A binder to this site on the CBM-cenC domain-containing protein from Metabacillus indicus faces a mixed surface. Aromatic and aliphatic side chains offer places to pack, but they lie among loops rich in charged groups, which are costly to bury without a partner. All structures and binding outcomes here are computer predictions, not measurements.

Target sequence: MQIVNRIVNGSFEEGVVAPDSLPSPWLGVRSGVYEGIGHTGKRFGILGTGDNSFICQYVDVNAGESFEFKASMAADSNPSEPRPSATIYILISYYNDSFEFLGYGLKTFIAYDNLTSYSPSKTWSQIYAVTTTAPPGTTKALVLINKLAPIEYFEAPILIDDVMLTTYQIYNSEN

Starting nanobody: DVQLQASGGGSVQAGGSLRLSCVASQNISRFFEMGWYRQVPGSQRERVALIEFSRAEYAGSVEGRFTISRDNAKNSIYLQMNNLKPEDSAVYYCRAGSFNSYWGQGTQVTVSS

This is the structural model for those sequences.
């Protein structure tokens, strides 16, 4: 047995740095990668403002697995010039090979204005959760981090780093 | 380092218009967010308009009257201010970035009744 992380490029350190696009395999809307002092490394993901802004990744998973979800997150804010963070949903959805929805592994949220301010000290909140067990037929999961549409002007962009979805890999456990 | 040069302020009667410009010494496409702020003596600097790529957001007091724009090819942002009111009188500052940010020198806007 060993610990396996199913998220690819969770630290955003690979690929092109662009404010409005994501390196593979990340998908998203109103999101990109920026350079700065990350939770680790020199890069992190950013969710923009306006409407819903998100990143997501499909990962291969097996029925019977459960996962630890981790991410480092911060509001692009400063106590001297505060900007509230929108509500952020974190969803992990299980699918079969035909992309039929089989249930949620995780359905949680970060409440409005409940992230640490990144500035001035480059501080990160640590998000941790455990998923439900992947039901029979599961071959894929969608990991989605979605900042909801704002309810006030000048809400903060959201910084994301070190996204992980980890489990133990057991050879032939189901064969 | 990025240097920002703000210009276009002046005096105008209420109902008038002004266009502010902010020119950067380097390529602004690297910045996720740019914006205009204003400050009245004795008050904190406040956000007026922010722009990320082409999406803009405004303070409620200026929405519908002010328009921010961004021209990456000219390394510039602009603030078109229409239907100016005396309460819009302030020193206006441009800013590039948010967590690694640079400020321009202010430009005075004075709106008389």
């Amino acid at each position: 047995m060993q610990i396996v992380n199913r998220i690819v490029n969770g630290s955003f350190e690979e690929g092109v740095v662009a404010p409005d696009s994501l390196p593979s395999p990340w998908l998203g809307v109103r999101s990109g990668v920026y350079e700065g002092i990350g939770h680790t490394g020199k890069r992190f993901g950013i969710l923009g403002t306006g409407d819903n802004s998100f990143i997501c990744q499909y990962v291969d998973v097996n029925a019977g697995e459960s996962f630890e979800f981790k991410a480092s997150m911060a509001a692009d804010s400063n106590p001297s010039e505060p900007r509230p963070s929108a509500t952020i949903y974190i969803l992990i959805s299980y699918y079969n090979d035909s992309f039929e929805f089989l249930g949620y592994g995780l359905k949680t949220f970060i409440a409005y204005d409940n992230l640490t301010s990144y500035s001035p000290s480059k501080t990160w909140s640590q998000i941790y959760a455990v998923t439900t067990t992947a039901p029979p037929g599961t071959t894929k999961a969608l990991v989605l981090i979605n900042k909801l549409a704002p309810i006030e002007y000048f809400e903060a962009p959201i910084l994301i780093d070190d996204v992980m979805l980890t489990t133990y890999q057991i050879y032939n456990s189901e064969n | 380092d990025v240097q920002l040069q703000a210009s276009g302020g002046g005096s105008v009667q209420a109902g008038g218009s002004l266009r502010l410009s902010c020119v950067a010494s380097q390529n602004i496409s690297r910045f996720f967010e740019m914006g205009w702020y204003r400050q009245v003596p004795g008050s904190q600097r406040e956000r007026v308009a922010l722009i990320e790529f082409s999406r803009a957001e405004y303070a409620g007091s200026v929405e519908g009257r002010f328009t921010i724009s961004r021209d990456n090819a000219k390394n510039s942002i602009y603030l078109q201010m229409n239907n100016l009111k005396p309460e819009d009188s302030a020193v206006y500052y441009c800013r590039a970035g948010s967590f690694n940010s640079y400020w321009g020198q202010g430009t005075q806007v004075t709106v008389s009744s």

Numbering is sequential along each chain and follows no antibody scheme. Each design is compared with the parent, the best design so far, and its substitutions are carried forward only where stated.

## Design 1: position 30

The substitution is R to N at position 30 in CDR1, where arginine only grazes target Y34. The prediction classes it as affinity-reducing. Asparagine grazes the same residue, so the contacts do not explain the loss.

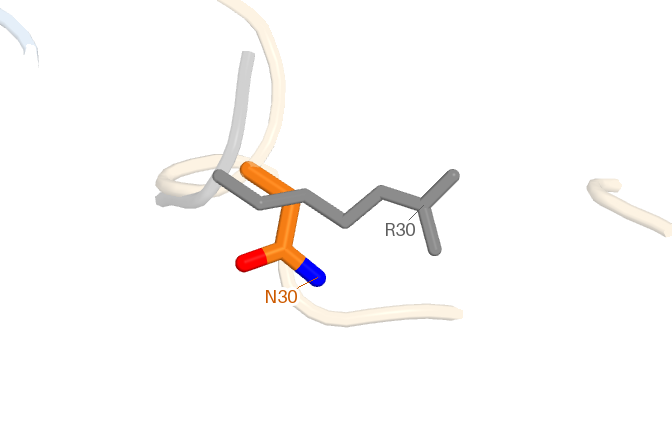
R to N at position 30, with the old side chain gray and the new one orange; target residues, blue in other close-ups, are too distant to be drawn. Dashes in these pictures mark polar contacts in a single prediction; only those that persist from model to model count as bonds in the text.

## Design 2: position 32

F to Y at position 32 alters a CDR1 residue that rests against target Y34, I46, G48 and P157 and makes a backbone hydrogen bond to that Y34. Engineered into the parent, it roughly preserves predicted binding. Tyrosine hydrogen-bonds to target D76, but the backbone bond disappears, as does one between binder Y37 and target E81. The gains and losses may cancel.

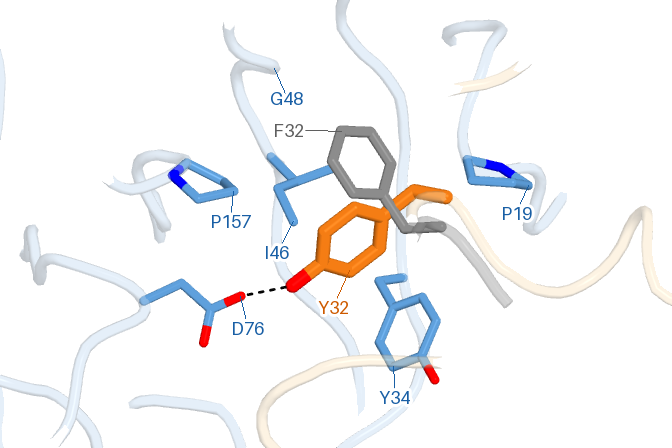
F to Y at position 32, with target P19, Y34, I46, G48, D76 and P157.

## Design 3: position 29

S to I at position 29 replaces a CDR1 serine that just brushes target P19. For predicted binding, this is very harmful. No reliable binding arrangement emerges. A side chain branched close to the backbone might disturb the loop, but the contacts offer no explanation.

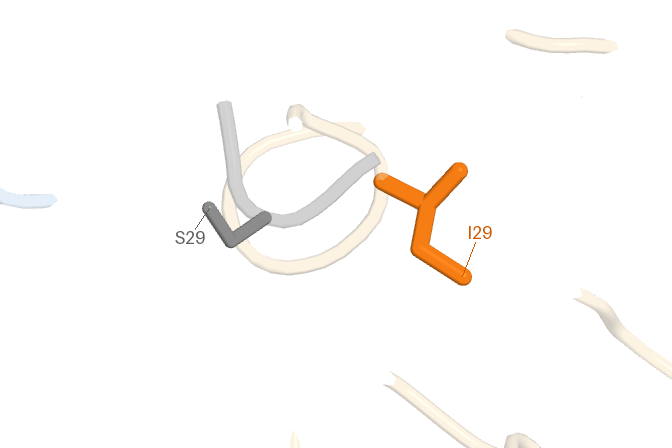
S to I at position 29, laid onto the parent's pose.

## Design 4: position 30

R to M at position 30 replaces the CDR1 arginine at the fringe of target Y34. The prediction is strongly affinity-reducing, and the nanobody cannot be placed with confidence. Since asparagine also does poorly, arginine may contribute through its charge or through the loop's shape.

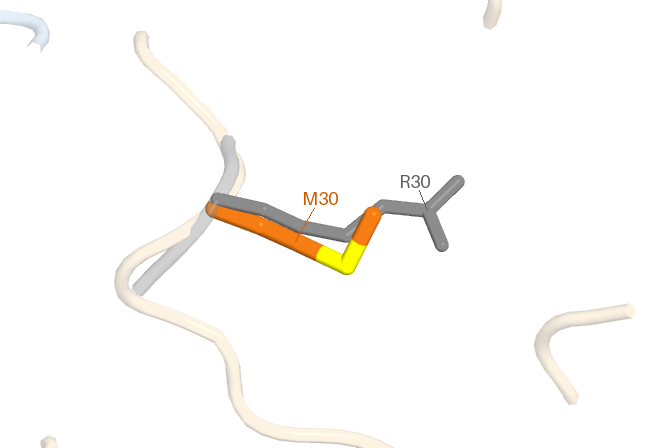
R to M at position 30, with no target residue near enough to draw.

## Design 5: position 57

E to N at position 57 changes a CDR2 glutamate that lies against target F154 and hydrogen-bonds to its backbone. The substitution tightens predicted binding, and this design becomes the parent. Asparagine keeps the packing without the hydrogen bond. The benefit may come from removing a negative charge beside the target loop that carries E155.

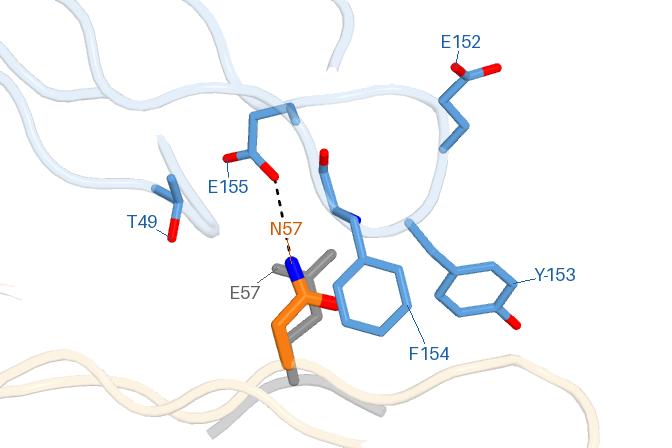
E to N at position 57, with target T49, E152, Y153, F154 and E155.

## Design 6: positions 32, 95 and 99

This design combines F to L at position 32 with R to Y at position 95 and F to L at position 99, the latter two in CDR3. Binder F32 covers the patch around target I46, binder R95 forms a salt bridge with target E81, and binder F99 meets target Y34, F44 and Y118. The combination is predicted to be harmful to binding.

Leucine keeps the packing at position 99 but reaches less of the patch at 32. Target E81 loses its links to binder position 95 and to framework Y37 and R47. Either loss could be responsible.

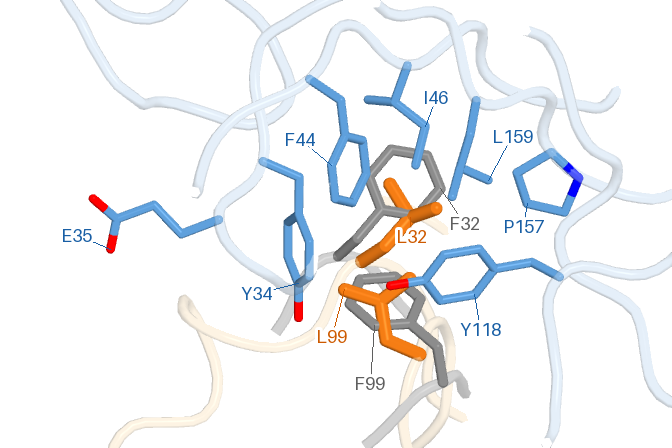
F to L at positions 99 and 32, with target Y34, F44, I46, Y118 and P157.

## Design 7: position 32

F to Y at position 32 returns, now alongside binder N57, replacing the ring that contacts target Y34, I46, G48 and P157. The computed result is about affinity-neutral. Tyrosine retains most of that packing, this time without bonding to target D76, which suggests that either ring can serve.

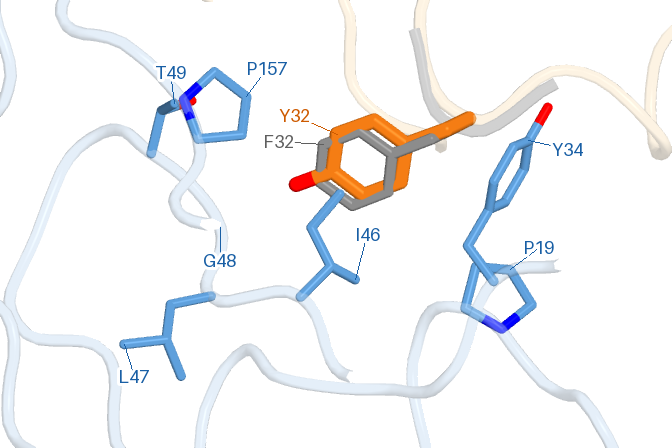
F to Y at position 32, with target Y34, I46, G48 and P157.

## Design 8: positions 32, 55 and 57

The substitutions are F to W at position 32, R to T at position 55 and N to Y at position 57. Binder F32 sits on the patch around target I46. In CDR2, R55 pairs with target D51 and bonds to the backbone of target T49, while N57 touches target F154. Together, the changes greatly loosen predicted binding.

Tryptophan loses target Y34 and P157, threonine makes no lasting contact, and tyrosine turns from target F154 to G50. Several anchors go at once, so no single substitution can be blamed.

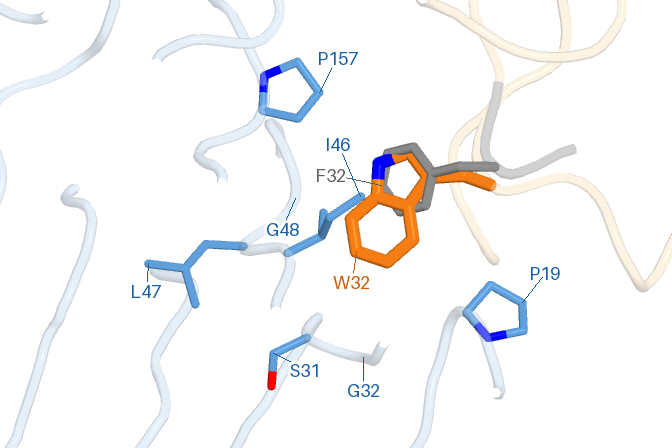
F to W at position 32, with target I46, L47, G48 and P157.

## Design 9: positions 29, 57 and 58

Here S to Y at position 29 joins N to I at position 57 and Y to H at position 58. Binder S29 has no stable partner in this parent; in CDR2, N57 leans on target F154 and Y58 skims target Y153 and F154. For predicted binding, the set is essentially inconsequential.

The new tyrosine reaches target P19 and isoleucine stays on target F154, while framework E63 loses its hydrogen bond to target Y153. These changes may offset one another.

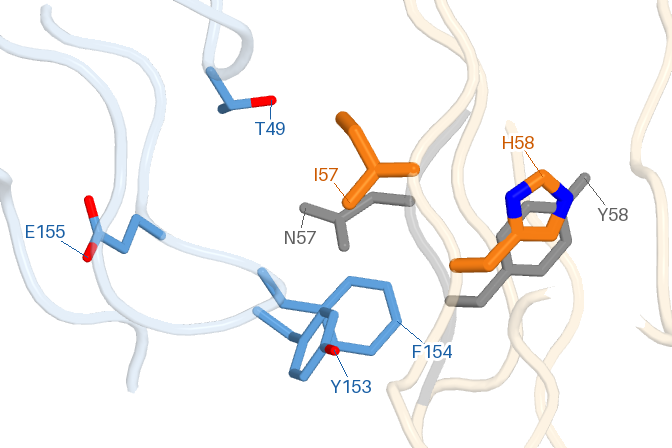
N to I at position 57 and Y to H at position 58, with target T49, Y153, F154 and E155.

## Design 10: position 50

L to E at position 50 replaces a CDR2 leucine in contact with target F154. The prediction classes it as strongly affinity-reducing, with no dependable structure for the complex. A likely reason is the cost of stripping water from a carboxylate beside an aromatic ring.

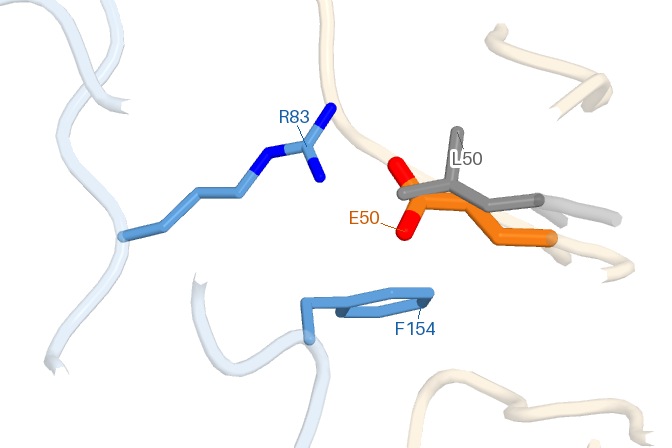
L to E at position 50, with target R83 and F154.

## Design 11: position 59

A to W at position 59 changes another CDR2 residue that lies against target F154. Introduced into the parent, it sharply loosens predicted binding. The nanobody finds no convincing placement, perhaps because an indole cannot fit where a methyl group sits.

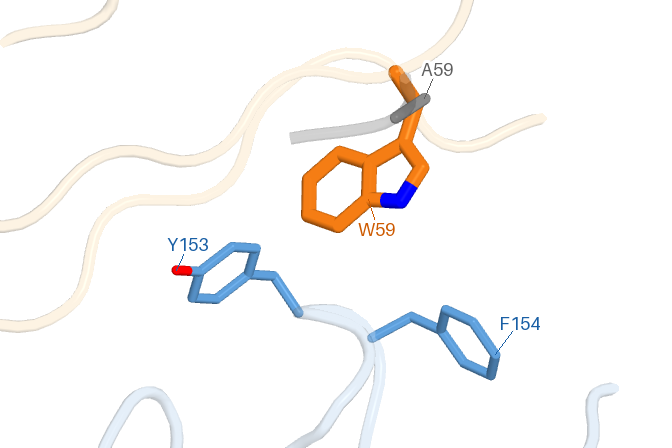
A to W at position 59, with target Y153 and F154.

## Design 12: positions 32, 52 and 97

This design carries F to Y at position 32, E to S at position 52 and G to D at position 97. Binder F32 occupies the patch around target I46, CDR2 E52 contacts target G48 and hydrogen-bonds to target T49, and CDR3 G97 has no regular partner. For predicted binding, the set is highly beneficial, and all three substitutions pass into the parent.

Tyrosine extends to target F44 and hydrogen-bonds to target D76. Serine keeps the bond to the backbone of target T49, binder E33 gains a bond to that threonine, and binder F53 shifts from target P19 toward target R30. Aspartate makes no persistent contact. The smaller residue at 52 may let its neighbours settle better, but the contributions cannot be separated.

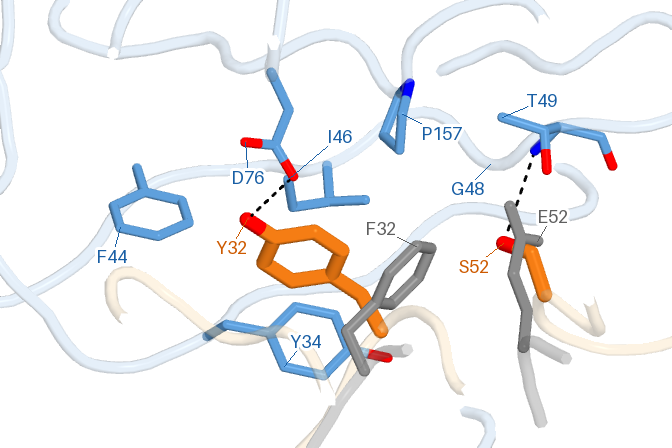
F to Y at position 32 and E to S at position 52, with target Y34, F44, I46, T49 and D76.

## Design 13: positions 50, 53 and 54

CDR2 receives L to I at position 50, F to L at position 53 and S to V at position 54. The old leucine touches target F154, the phenylalanine spans target R30, S31, G32, Y34, I46 and G48, and the serine grazes target R30. The prediction is strongly affinity-reducing and yields no trustworthy complex. Losing the broad ring contact is a plausible cause, though it is not tested alone.

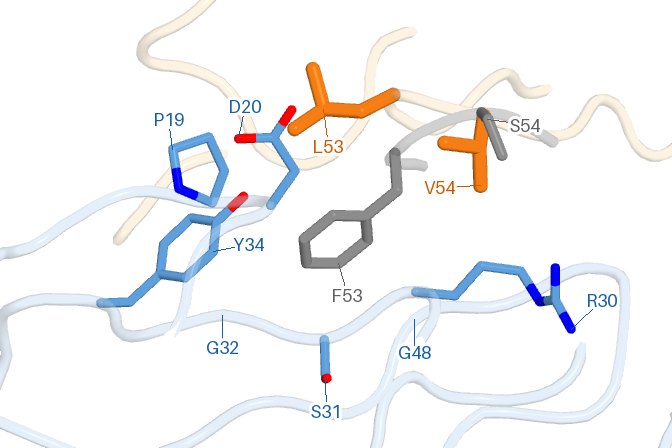
F to L at position 53 and S to V at position 54, with target R30, S31, G32, Y34 and G48.

## Design 14: position 52

S to D at position 52 replaces the CDR2 serine bonded to the backbone of target T49. In the parent, it greatly loosens predicted binding. Aspartate keeps that bond and adds another to the threonine, but binder E33 loses its own, and CDR1 loses packing with target P19 and P157. An acid here may compete with binder E33, whose bond is also absent with the original glutamate.

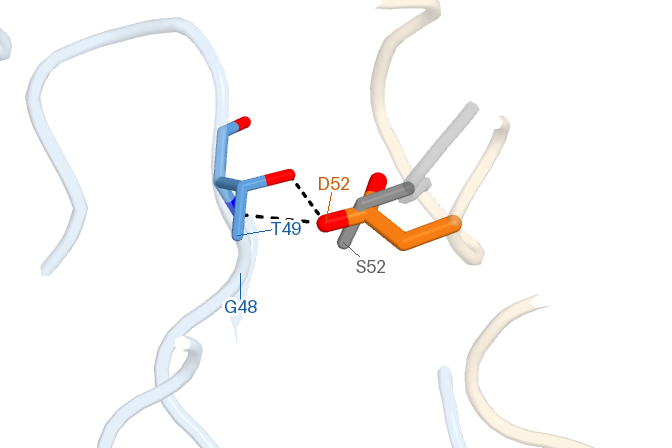
S to D at position 52, with target G48 and T49.

## Design 15: position 99

F to G at position 99 alters a CDR3 residue that now lies against target G36, I37 and F44, with a backbone hydrogen bond to target K122. The substitution is predicted to be beneficial for binding and is carried forward. Glycine only skims the target, while binder R55 gains packing with target R30. The contacts do not readily explain the gain; a smaller, more flexible residue may relieve strain.

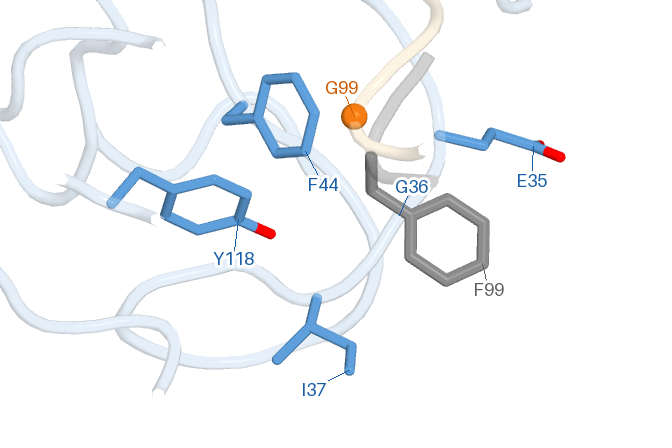
F to G at position 99, with target E35, G36, I37, F44 and Y118.

## Design 16: positions 32, 50 and 98

The substitutions are Y to L at position 32, L to I at position 50 and S to V at position 98. Binder Y32 covers the hydrophobic patch and bonds to target D76, binder L50 meets target F154, and CDR3 S98 brushes target E35 and F44. The computed result is strongly affinity-reducing, with no reliable placement. Loss of the ring may matter, as in design 6, but isoleucine at 50 also features in design 13, and neither is isolated.

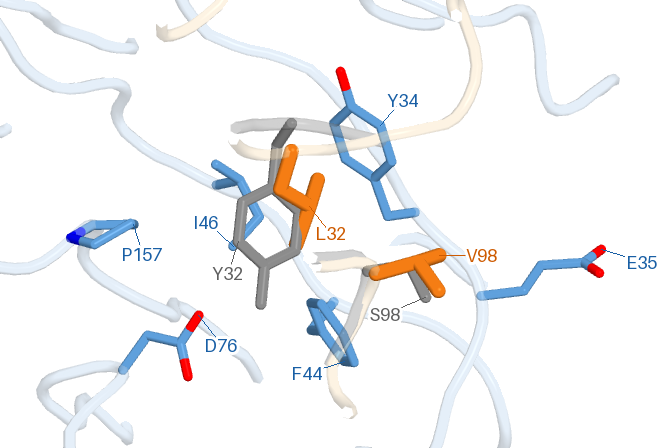
Y to L at position 32 and S to V at position 98, laid onto the parent's pose, with target Y34, E35, F44, I46 and D76.

## Design 17: position 50

L to E at position 50 is tried in the current parent, where leucine still rests on target F154. It loosens predicted binding, though less severely than in design 10. Glutamate stays against the ring and forms a salt bridge with target R83, which probably repays only part of the cost of burying its charge.

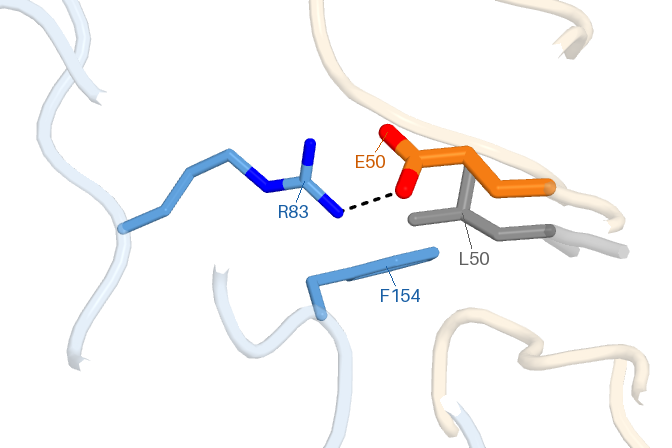
L to E at position 50, with target R83 and F154.

## Design 18: positions 29, 32 and 57

S to W at position 29 accompanies Y to R at position 32 and N to V at position 57. Binder S29 touches target P19, binder Y32 links the hydrophobic patch to target D76, and binder N57 contacts target F154 and now hydrogen-bonds to target E155. For predicted binding, the combination is very harmful.

Tryptophan spreads over target V17, A18 and P19. Arginine forms a salt bridge with target D76 but gives up target F44 and P157, valine cannot bond to target E155, and binder S52 loses its hydrogen bond. These losses appear to outweigh the new contacts.

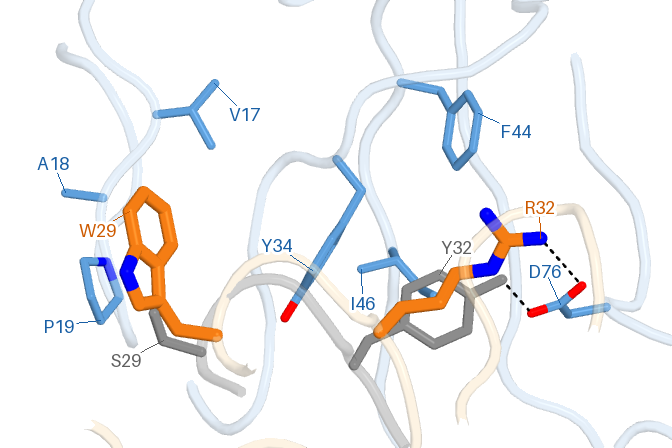
Y to R at position 32 and S to W at position 29, with target V17, A18, P19, Y34, F44, I46 and D76.

## What the predictions favor

The best overall is design 15, predicted to bind far better than the starting nanobody. It carries F to Y at position 32, E to S at position 52, E to N at position 57, G to D at position 97 and F to G at position 99.

Final sequence: DVQLQASGGGSVQAGGSLRLSCVASQNISRFYEMGWYRQVPGSQRERVALISFSRANYAGSVEGRFTISRDNAKNSIYLQMNNLKPEDSAVYYCRADSGNSYWGQGTQVTVSS

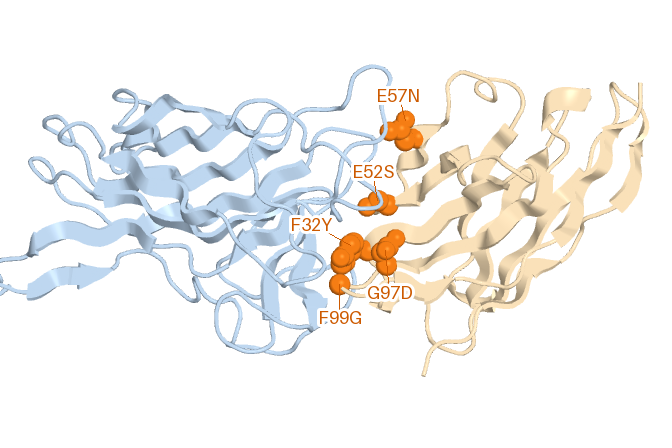
The final complex, with the target pale blue, the binder pale orange and the side chains that differ from the start as orange spheres.

The predictions favor aromatic rings at binder positions 32 and 53, covering the strand surface around target Y34 and I46. Tyrosine and phenylalanine perform alike at 32 when exchanged alone. Around target F154, the preferred binder residues are a hydrophobic L50, a small A59 and a neutral N57. Serine suits position 52 beside target T49, and position 99 does better as glycine than as phenylalanine. Binder E33, R55 and R95 supply salt bridges to target R83, D51 and E81 respectively, and framework R47 bonds to the backbone of target E81 and P82, although none of these is tested alone.

The predictions disfavor acids at binder positions 50, 52 and 57, tryptophan at 59, isoleucine at 29, and replacing the arginine at 30 despite its slight contact. Every combination with leucine, tryptophan or arginine at 32 also fares poorly. On this surface, a new salt bridge or hydrogen bond is not expected to help if it buries a charge unfavorably or displaces existing packing.